# Redesigning a Nanobody Interface, One Swap at a Time

The target is the ABM domain-containing protein from *Devosia*.

Target sequence: MILRQWSARIRTADEARYVAYIEETGAAHYAATDGNLGFQILTSAEADGISTITTLSWWTDLAAVKRFAGEDYQRAQYYPEDDAFLVERTEFVQHHLVRASAMGGVR

Starting nanobody, numbered sequentially along the chain shown: QVQLQESGGGLVQAGGSLRLSCAASGRIDSRYAMGWFRKAPGKEREFVAAIFWRSGRTYYADSVKGRFAFSRDNAKNTVYLQMNSLKPEDTAVYYCVAGPLIVFQSGYTGVRQYWGQGTQVTVSS

Backbone model:
């Protein structure tokens, strides 16, 4: 199982709008790709009205990641309106081999 | 498991109007867009228009902007395309499509997507 991680910086005021945009763009693409196991979109408010936004996506194997991202899979994927939100583009994303995992329900 | 059923095609004179409908059977992911491609003889299939289920955001090809307008009925899982001021160059088979935005932006086939059987629109001069 592979975790693909993308992060970038945005204005804190844009968090809700950009999350909604990612859900209709990148996340819909994740969910429609065979071998995607799920995703999360995360924000963390920093300082001076800036937030880090992160997408986490889980994949069965590298072949599944390549179905989503192509052969140059370590490059980040962008849609036209991303630039309206981003402080700057992140060129490369991280891929992690998942060695252990568990998730419980929220109580 | 989603099936798309188009209706509303036909023969119309130039300057006339048609309203296409596309009904989806089954659940559509709320993050999906739904829209139309068209294929004319001797031409590549081209994007016409798309609308997002959740946001209602719409996209139109430049060739149809101001003439075509979307609406939707979420209760019936149906989208409508009002086509006004029709021209002979609008003549094509119109396919209803549902999927993520990448399908409409680039015609990407590597993702789950749904296509209707097509409905003929013929605009006579």
């Amino acid at each position: 199982m592979i975790l693909r991680q993308w992060s970038a910086r945005i204005r804190t005021a844009d968090e809700a709008r950009y999350v909604a945009y990612i859900e209709e763009t990148g996340a819909a693409h994740y969910a429609a790709t065979d071998g995607n196991l799920g995703f999360q979109i995360l924000t963390s408010a920093e300082a001076d009205g800036i937030s880090t936004i992160t997408t986490l996506s889980w994949w069965t194997d590298l072949a599944a990641v390549k179905r989503f991202a192509g052969e140059d899979y370590q490059r980040a994927q962008y849609y036209p309106e991303d630039d309206a939100f981003l402080v700057e583009r992140t060129e490369f994303v991280q891929h992690h081999l998942v060695r252990a995992s568990a998730m419980g329900g929220v109580r | 498991q989603v099936q798309l059923q188009e209706s509303g095609g036909g023969l119309v004179q130039a300057g006339g109007s048609l309203r296409l409908s596309c009904a989806a059977s089954g659940r559509i992911d709320s993050r999906y867009a739904m829209g139309w491609f068209r294929k004319a003889p001797g031409k590549e299939r081209e994007f016409v228009a798309a609308i997002f289920w959740r946001s209602g955001r719409t996209y139109y090809a430049d060739s149809v902007k101001g003439r075509f307008a979307f609406s939707r009925d979420n209760a019936k899982n149906t989208v409508y395309l009002q086509m006004n001021s029709l021209k002979p160059e609008d003549t094509a088979v119109y396919y209803c499509v549902a999927g993520p935005l990448i399908v409409f932006q680039s015609g990407y086939t590597g993702v789950r997507q749904y296509w209707g059987q097509g409905t003929q629109v013929t605009v006579s001069s």

Every structure and every outcome described here was computed; none was measured at the bench.

## Leucine in place of Gln105

The first design put leucine in place of Gln105, in CDR3. The glutamine sat at the edge of the interface, making only marginal contact with the target's Tyr79 and Pro80, in a loop.

The design scored far below the starting nanobody, which therefore remained the parent. The model could not place the altered binder reliably, so there were no new contacts to read. The swap traded a polar side chain for a greasy one, but the glutamine's slight contacts do not explain so large a drop.

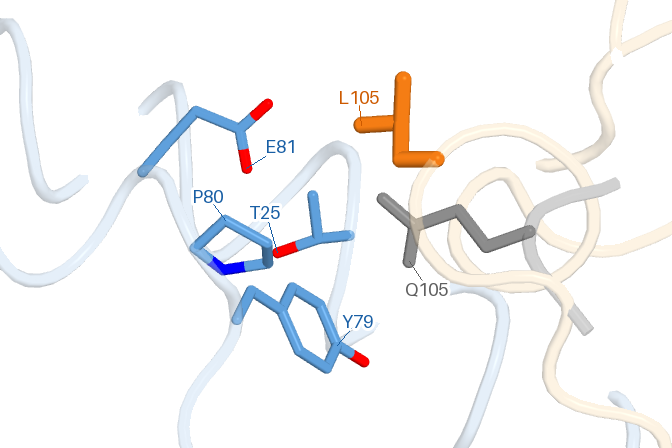
Leucine in place of Gln105, with the old side chain gray, the new one orange, and the target's Thr25, Tyr79, Pro80 and Glu81 blue. These views use one predicted model apiece and draw its polar contacts as dashes; the description keeps to bonds found in a majority of the models.

## Methionine in place of Phe52

Phe52, in CDR2, packed against Glu24 on a target helix. This swap replaced its rigid aromatic ring with methionine's slimmer, flexible chain.

The design outperformed the parent in silico and became the new parent. Met52 packed against Glu24 just as the phenylalanine had, so the contact list does not account for the gain. Perhaps a flexible side chain simply settles more easily here.

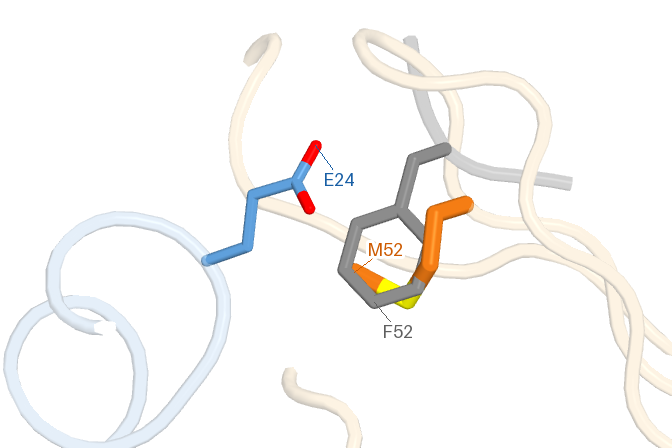
Methionine in place of Phe52, shown with the target's Glu24.

## Phenylalanine in place of Met52, with histidine in place of Pro100

Two swaps were made together. One returned phenylalanine to position 52, where methionine had been packing on Glu24. The other put histidine in place of Pro100, a CDR3 residue resting on the target's Ala28 and Ala32, two small helix residues.

The pair scored far below the parent, which was kept. No trustworthy pose emerged. Phenylalanine had already been present in the starting design, which did give a readable interface, so suspicion falls on the histidine. That is an inference, since histidine was not tried alone.

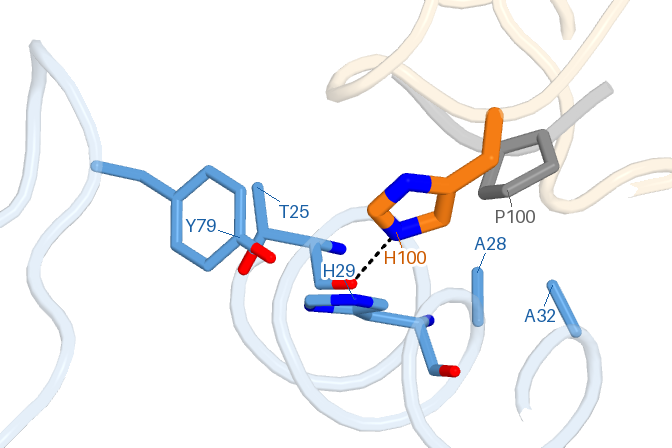
Histidine in place of Pro100, shown with the target's Thr25, Ala28, His29, Ala32 and Tyr79.

## Isoleucine in place of Arg31

Arg31, in CDR1, packed against the target's Glu23, an acidic helix residue. Isoleucine is also a fairly bulky side chain, but it carries no charge.

The design underperformed in silico, and the parent stayed as it was. The interface could not be modelled with confidence, so the new contacts are unknown. The likely reason is the loss of a positive charge beside an acidic residue.

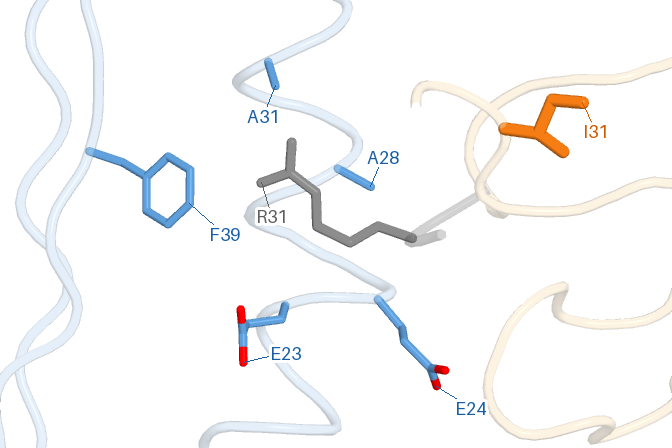
Isoleucine in place of Arg31, laid onto the earlier design's pose, with the target's Glu23, Glu24, Ala28, Ala31 and Phe39.

## Isoleucine in place of Arg31, with asparagine in place of Ser55

The isoleucine swap came back, now joined by asparagine in place of Ser55. In the parent, Arg31 packed on Glu23, while Ser55, in CDR2, hydrogen-bonded to Glu24 through its backbone and made a further hydrogen bond to the same residue.

The combination was predicted to be severely damaging, and the parent was retained. Again there was no dependable pose. The fall was larger than with isoleucine alone, which suggests that asparagine added to the harm, though this design could not show how.

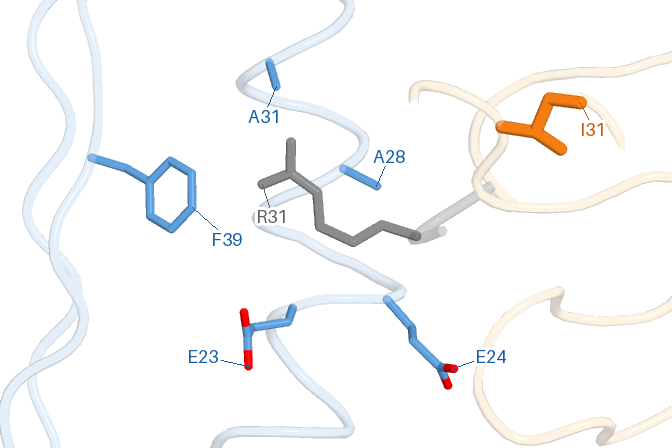
Isoleucine in place of Arg31, laid onto the earlier design's pose, with the target's Glu23, Glu24, Ala28, Ala31 and Phe39.

## Methionine in place of Tyr32, with histidine in place of Pro100

This design changed Tyr32, a CDR1 residue that only grazed the target's Ala32, to methionine. It also put histidine in place of Pro100, which packed on Ala28 and Ala32.

It scored far below the parent, which carried on unchanged. The model gave no reliable account of either new side chain. Histidine had now appeared in two badly scoring pairs with different partners. That pattern points towards position 100, where a polar ring replaced a compact residue facing alanines, but neither pair isolates it.

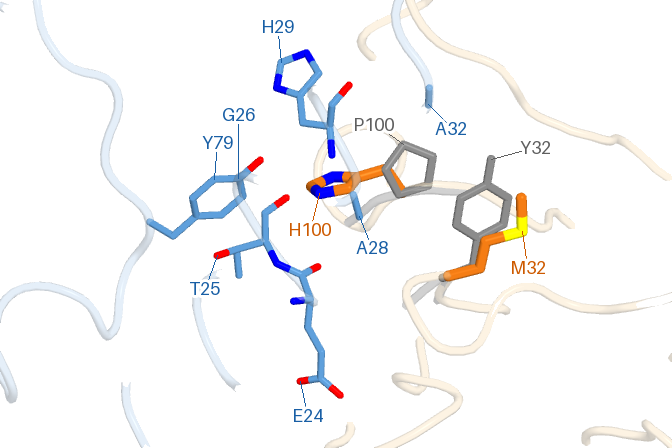
Histidine in place of Pro100 and methionine in place of Tyr32, laid onto the earlier design's pose, with the target's Glu24, Thr25, Gly26, Ala28, His29, Ala32 and Tyr79.

## Proline in place of Arg112

Arg112, near the end of CDR3, was among the busiest residues in the interface. Its side chain hydrogen-bonded to the backbone of Ala31 and formed a salt bridge with Asp34, its backbone bonded to that of Ala32, and it packed on Ala32 as well. The swap put proline there.

The design scored below the parent, which was kept. No confident placement was available for Pro112. Proline has no charge with which to answer Asp34, and losing that salt bridge probably contributed to the result.

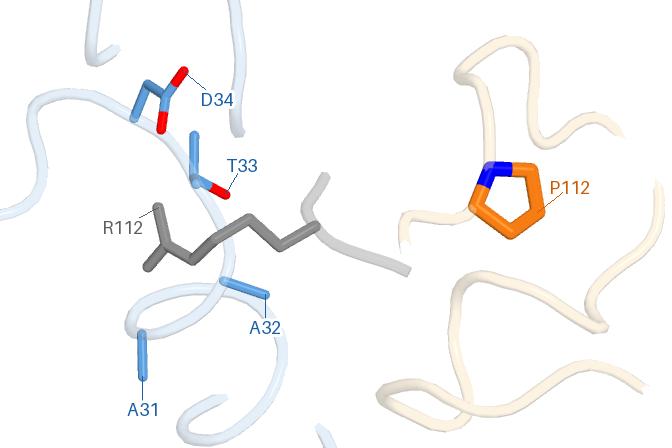
Proline in place of Arg112, laid onto the earlier design's pose, with the target's Ala31, Ala32, Thr33 and Asp34.

## Glycine in place of Met52

Met52 packed on Glu24. Glycine removed the side chain altogether.

The swap was predicted to be damaging, and methionine stayed in the parent. Gly52 made only fleeting contact with Glu24, and the neighbouring Ser55 lost its backbone hydrogen bond to that residue. Elsewhere, Arg31 gained packing on Ala28, and Tyr108 on His29. Those gains evidently did not compensate in the prediction, probably because glycine has no side chain to cover Glu24.

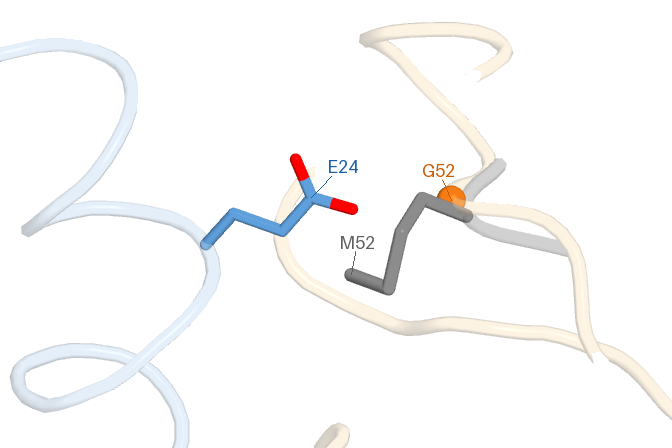
Glycine in place of Met52, shown with the target's Glu24.

## Arginine in place of Tyr32, with phenylalanine in place of Leu101

Tyr32 still only brushed the target's Ala32, while Leu101, in CDR3, packed on Tyr79. The paired swaps put arginine at the first position and phenylalanine at the second.

The design underperformed in silico, leaving the parent in place. Phe101 packed on both Tyr79 and Pro80, but Arg32 found no steady partner. Arg31 also gained packing on Ala28, and Arg54 gained a backbone hydrogen bond to Glu24 along with packing on it. More contacts did not mean a better score, and the pair does not reveal which swap was at fault.

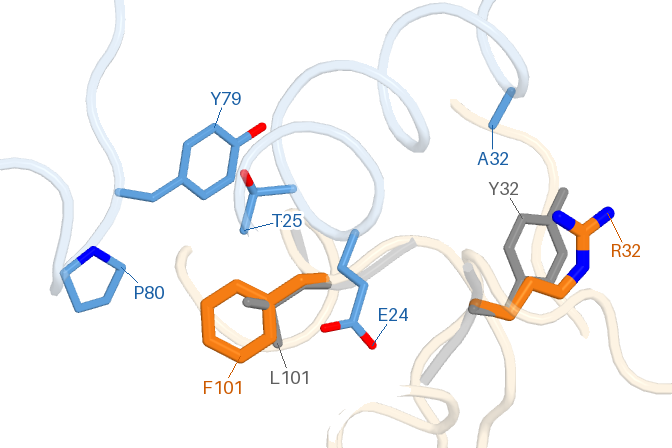
Phenylalanine in place of Leu101 and arginine in place of Tyr32, shown with the target's Glu24, Thr25, Ala32, Tyr79 and Pro80.

## Asparagine in place of Gly110

Gly110, in CDR3, lay near the target's Thr33 but hardly touched it. Asparagine gave this position a small polar side chain.

The swap was predicted to be advantageous, and the design became the parent. Asn110 made light contact with Ala32, Thr33 and Arg67, and Tyr108 now packed on His29. A likely reason is that asparagine supplied a polar side chain where glycine had none, although its own contacts were modest.

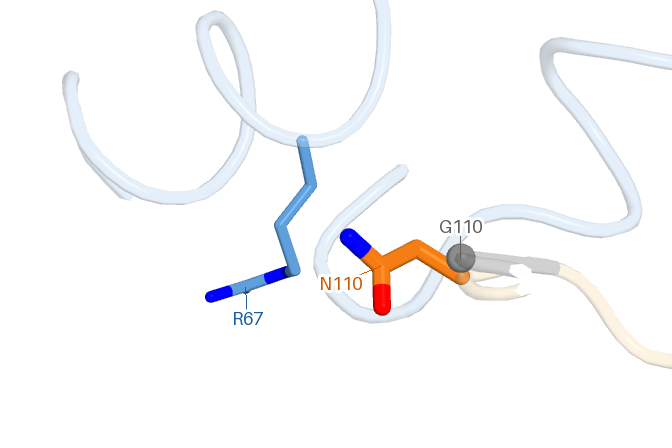
Asparagine in place of Gly110, shown with the target's Arg67.

## Leucine in place of Trp53, with leucine in place of Gln105

Two leucines went in together. Trp53, in CDR2, had no steady contact with the target. Gln105 again touched Tyr79 and Pro80 only marginally.

This design scored above the parent and replaced it. Leu53 remained without a steady contact, whereas Leu105 packed on both Tyr79 and Pro80, a sensible match between greasy surfaces. Yet leucine at 105 had scored very poorly in the starting nanobody. Either its new partner at 53 or the earlier changes at 52 and 110 may have mattered, and the contacts do not settle which.

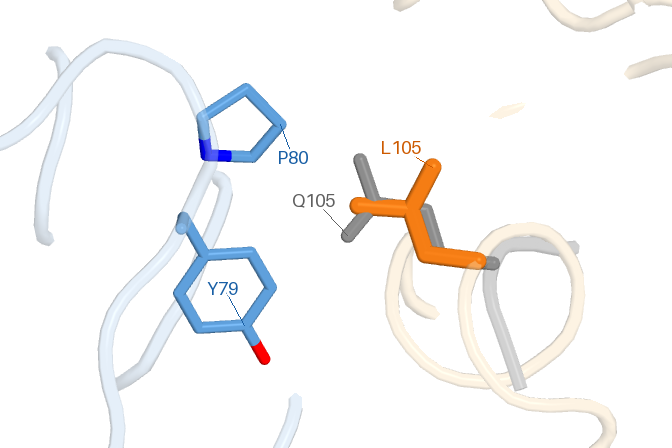
Leucine in place of Gln105, shown with the target's Tyr79 and Pro80.

## Tryptophan in place of Tyr108

Tyr108, in CDR3, packed on the target's His29, Arg67 and Phe68, and its side chain hydrogen-bonded to the backbone of Arg67 and Phe68. Tryptophan offered a larger aromatic surface that can still form a hydrogen bond.

The design outperformed its parent in silico and was carried forward. Trp108 packed on His29, Phe68 and Ala69, hydrogen-bonded to His29, and kept a bond to the backbone of Arg67. The broader aromatic surface probably suited this patch, even though one backbone bond was given up.

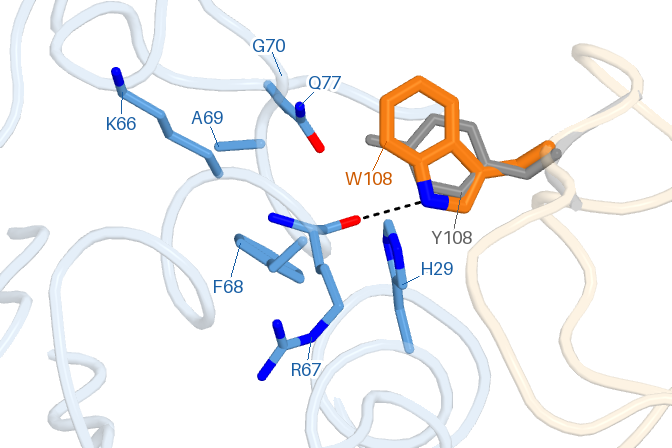
Tryptophan in place of Tyr108, shown with the target's His29, Lys66, Arg67, Phe68, Ala69, Gly70 and Gln77.

## Glycine in place of Met52, in the updated parent

The glycine swap was repeated in the new background, where Met52 still packed on Glu24.

It again scored below the parent, so methionine remained. Gly52 had only slight contact with Glu24. This time the losses elsewhere were different: Tyr59 no longer hydrogen-bonded to Glu81, and Pro100 no longer packed on His29. The missing side chain at 52 remains the simplest explanation in both backgrounds.

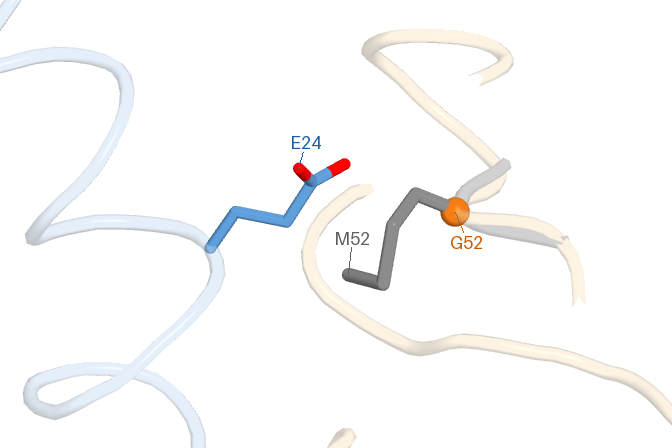
Glycine in place of Met52, shown with the target's Glu24.

## Threonine in place of Ile102

Ile102, in CDR3, packed on His29 and Tyr79. Threonine is a little smaller and carries a hydroxyl group.

The swap was predicted to be tolerated: the design scored about level with the parent, which was kept. Thr102 packed on the same two residues, which fits the near-unchanged score.

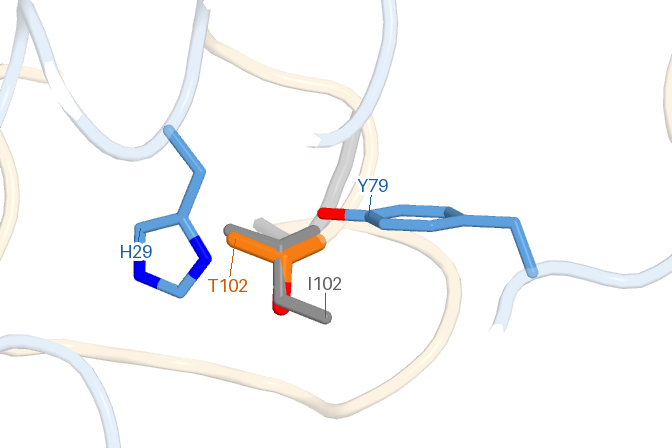
Threonine in place of Ile102, shown with the target's His29 and Tyr79.

## Lysine in place of Arg31

Arg31 packed on Glu23. Lysine changed the shape of the side chain but preserved its positive charge.

The score barely moved, and the parent was retained. Lys31 also packed on Glu23. Nearby, Arg54 gained a salt bridge with Glu24, packing on it, and a hydrogen bond to the backbone of Ala20, with no clear benefit to the score. Set beside the isoleucine result, this suggests that charge matters more than exact shape at 31.

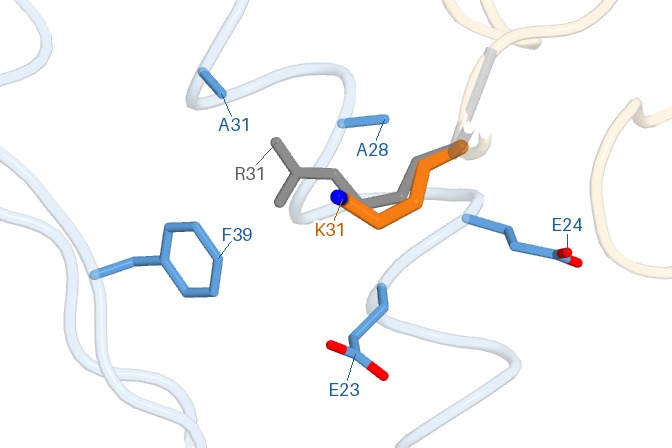
Lysine in place of Arg31, shown with the target's Glu23, Glu24, Ala28, Ala31 and Phe39.

## Phenylalanine in place of Pro100

Pro100 packed on Ala28, His29 and Ala32. Here it was replaced, on its own, by the much larger phenylalanine.

The design scored far below the parent, and proline stayed. The model lost any secure view of the interface, so a clash cannot be claimed. Still, the size of phenylalanine is a plausible reason, because proline is compact and its neighbours include two alanines.

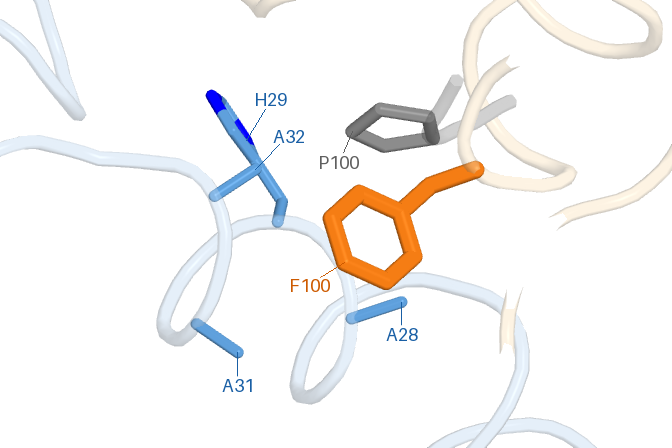
Phenylalanine in place of Pro100, shown with the target's Ala28, His29, Ala31 and Ala32.

## Asparagine in place of Ser55

Asparagine returned to position 55, this time alone. Ser55 had been making a backbone hydrogen bond to Glu24 and another hydrogen bond to the same residue.

The design underperformed in silico, so serine was kept. Asn55 retained a hydrogen bond to Glu24 but lost the backbone one. Arg54 gained packing on Glu24, while Pro100 lost its contact with His29. The bulkier side chain may have disturbed a close fit.

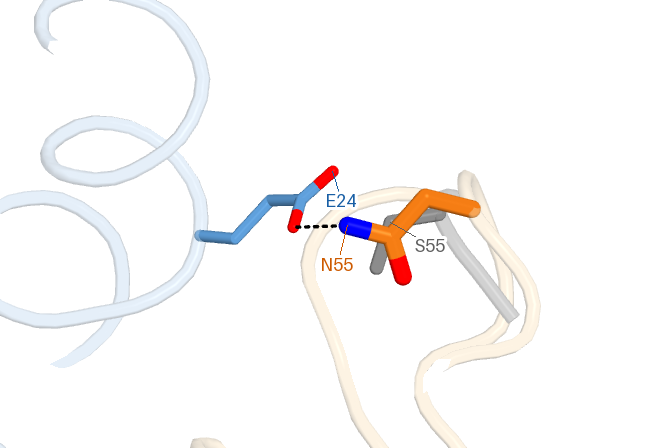
Asparagine in place of Ser55, shown with the target's Glu24.

## The best design

The overall best was the design that introduced Trp108. Relative to the starting nanobody it carried Met52, Leu53, Leu105, Trp108 and Asn110, and it scored far above it, with a confidently modelled interface.

Final nanobody sequence: QVQLQESGGGLVQAGGSLRLSCAASGRIDSRYAMGWFRKAPGKEREFVAAIMLRSGRTYYADSVKGRFAFSRDNAKNTVYLQMNSLKPEDTAVYYCVAGPLIVFLSGWTNVRQYWGQGTQVTVSS

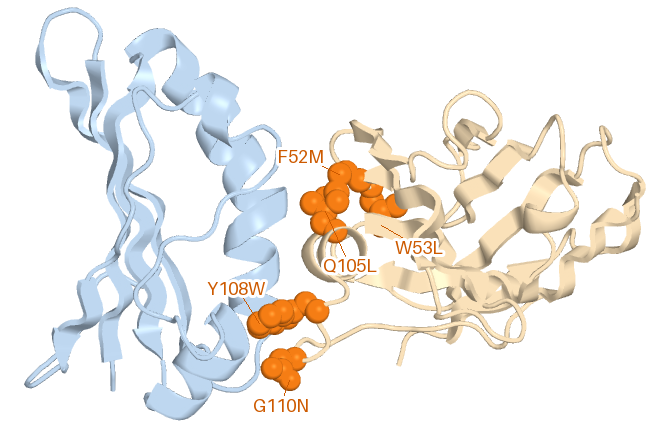
The whole final complex, with the target pale blue, the binder pale orange, and the side chains that differ from the start as orange spheres.

## What this target wants from a binder

The predictions favor a binder that meets the target's acidic helix residues with positive charge and hydrogen bonds. At position 31, arginine or lysine suited Glu23, and isoleucine did not. Serine was preferred at 55, beside Glu24. At 52, flexible methionine scored above both phenylalanine and glycine. Arg112 deserves to be kept for its salt bridge with Asp34 and its bonds to Ala31 and Ala32. Arg54 and Arg57 also formed salt bridges, with Glu23 and Glu81, but were never varied.

Against the small helix residues Ala28 and Ala32, position 100 wants compact proline. Phenylalanine there was badly damaging by itself, and histidine appeared only in failing pairs. Position 108 favors a large aromatic that can also hydrogen-bond, with tryptophan ahead of tyrosine near His29 and Phe68. Asparagine is preferred over glycine at 110, and 102 accepts either isoleucine or threonine.

Leucine at 105 can pack on Tyr79 and Pro80, but its benefit is conditional: it failed in the starting design and succeeded only later, alongside Leu53. Positions 32 and 101 were changed only in combinations, so their individual preferences remain open.

The swaps to avoid are those that remove charge at 31 or 112, empty position 52, or enlarge 100. Nor should contacts simply be counted, since several designs gained some and still scored lower.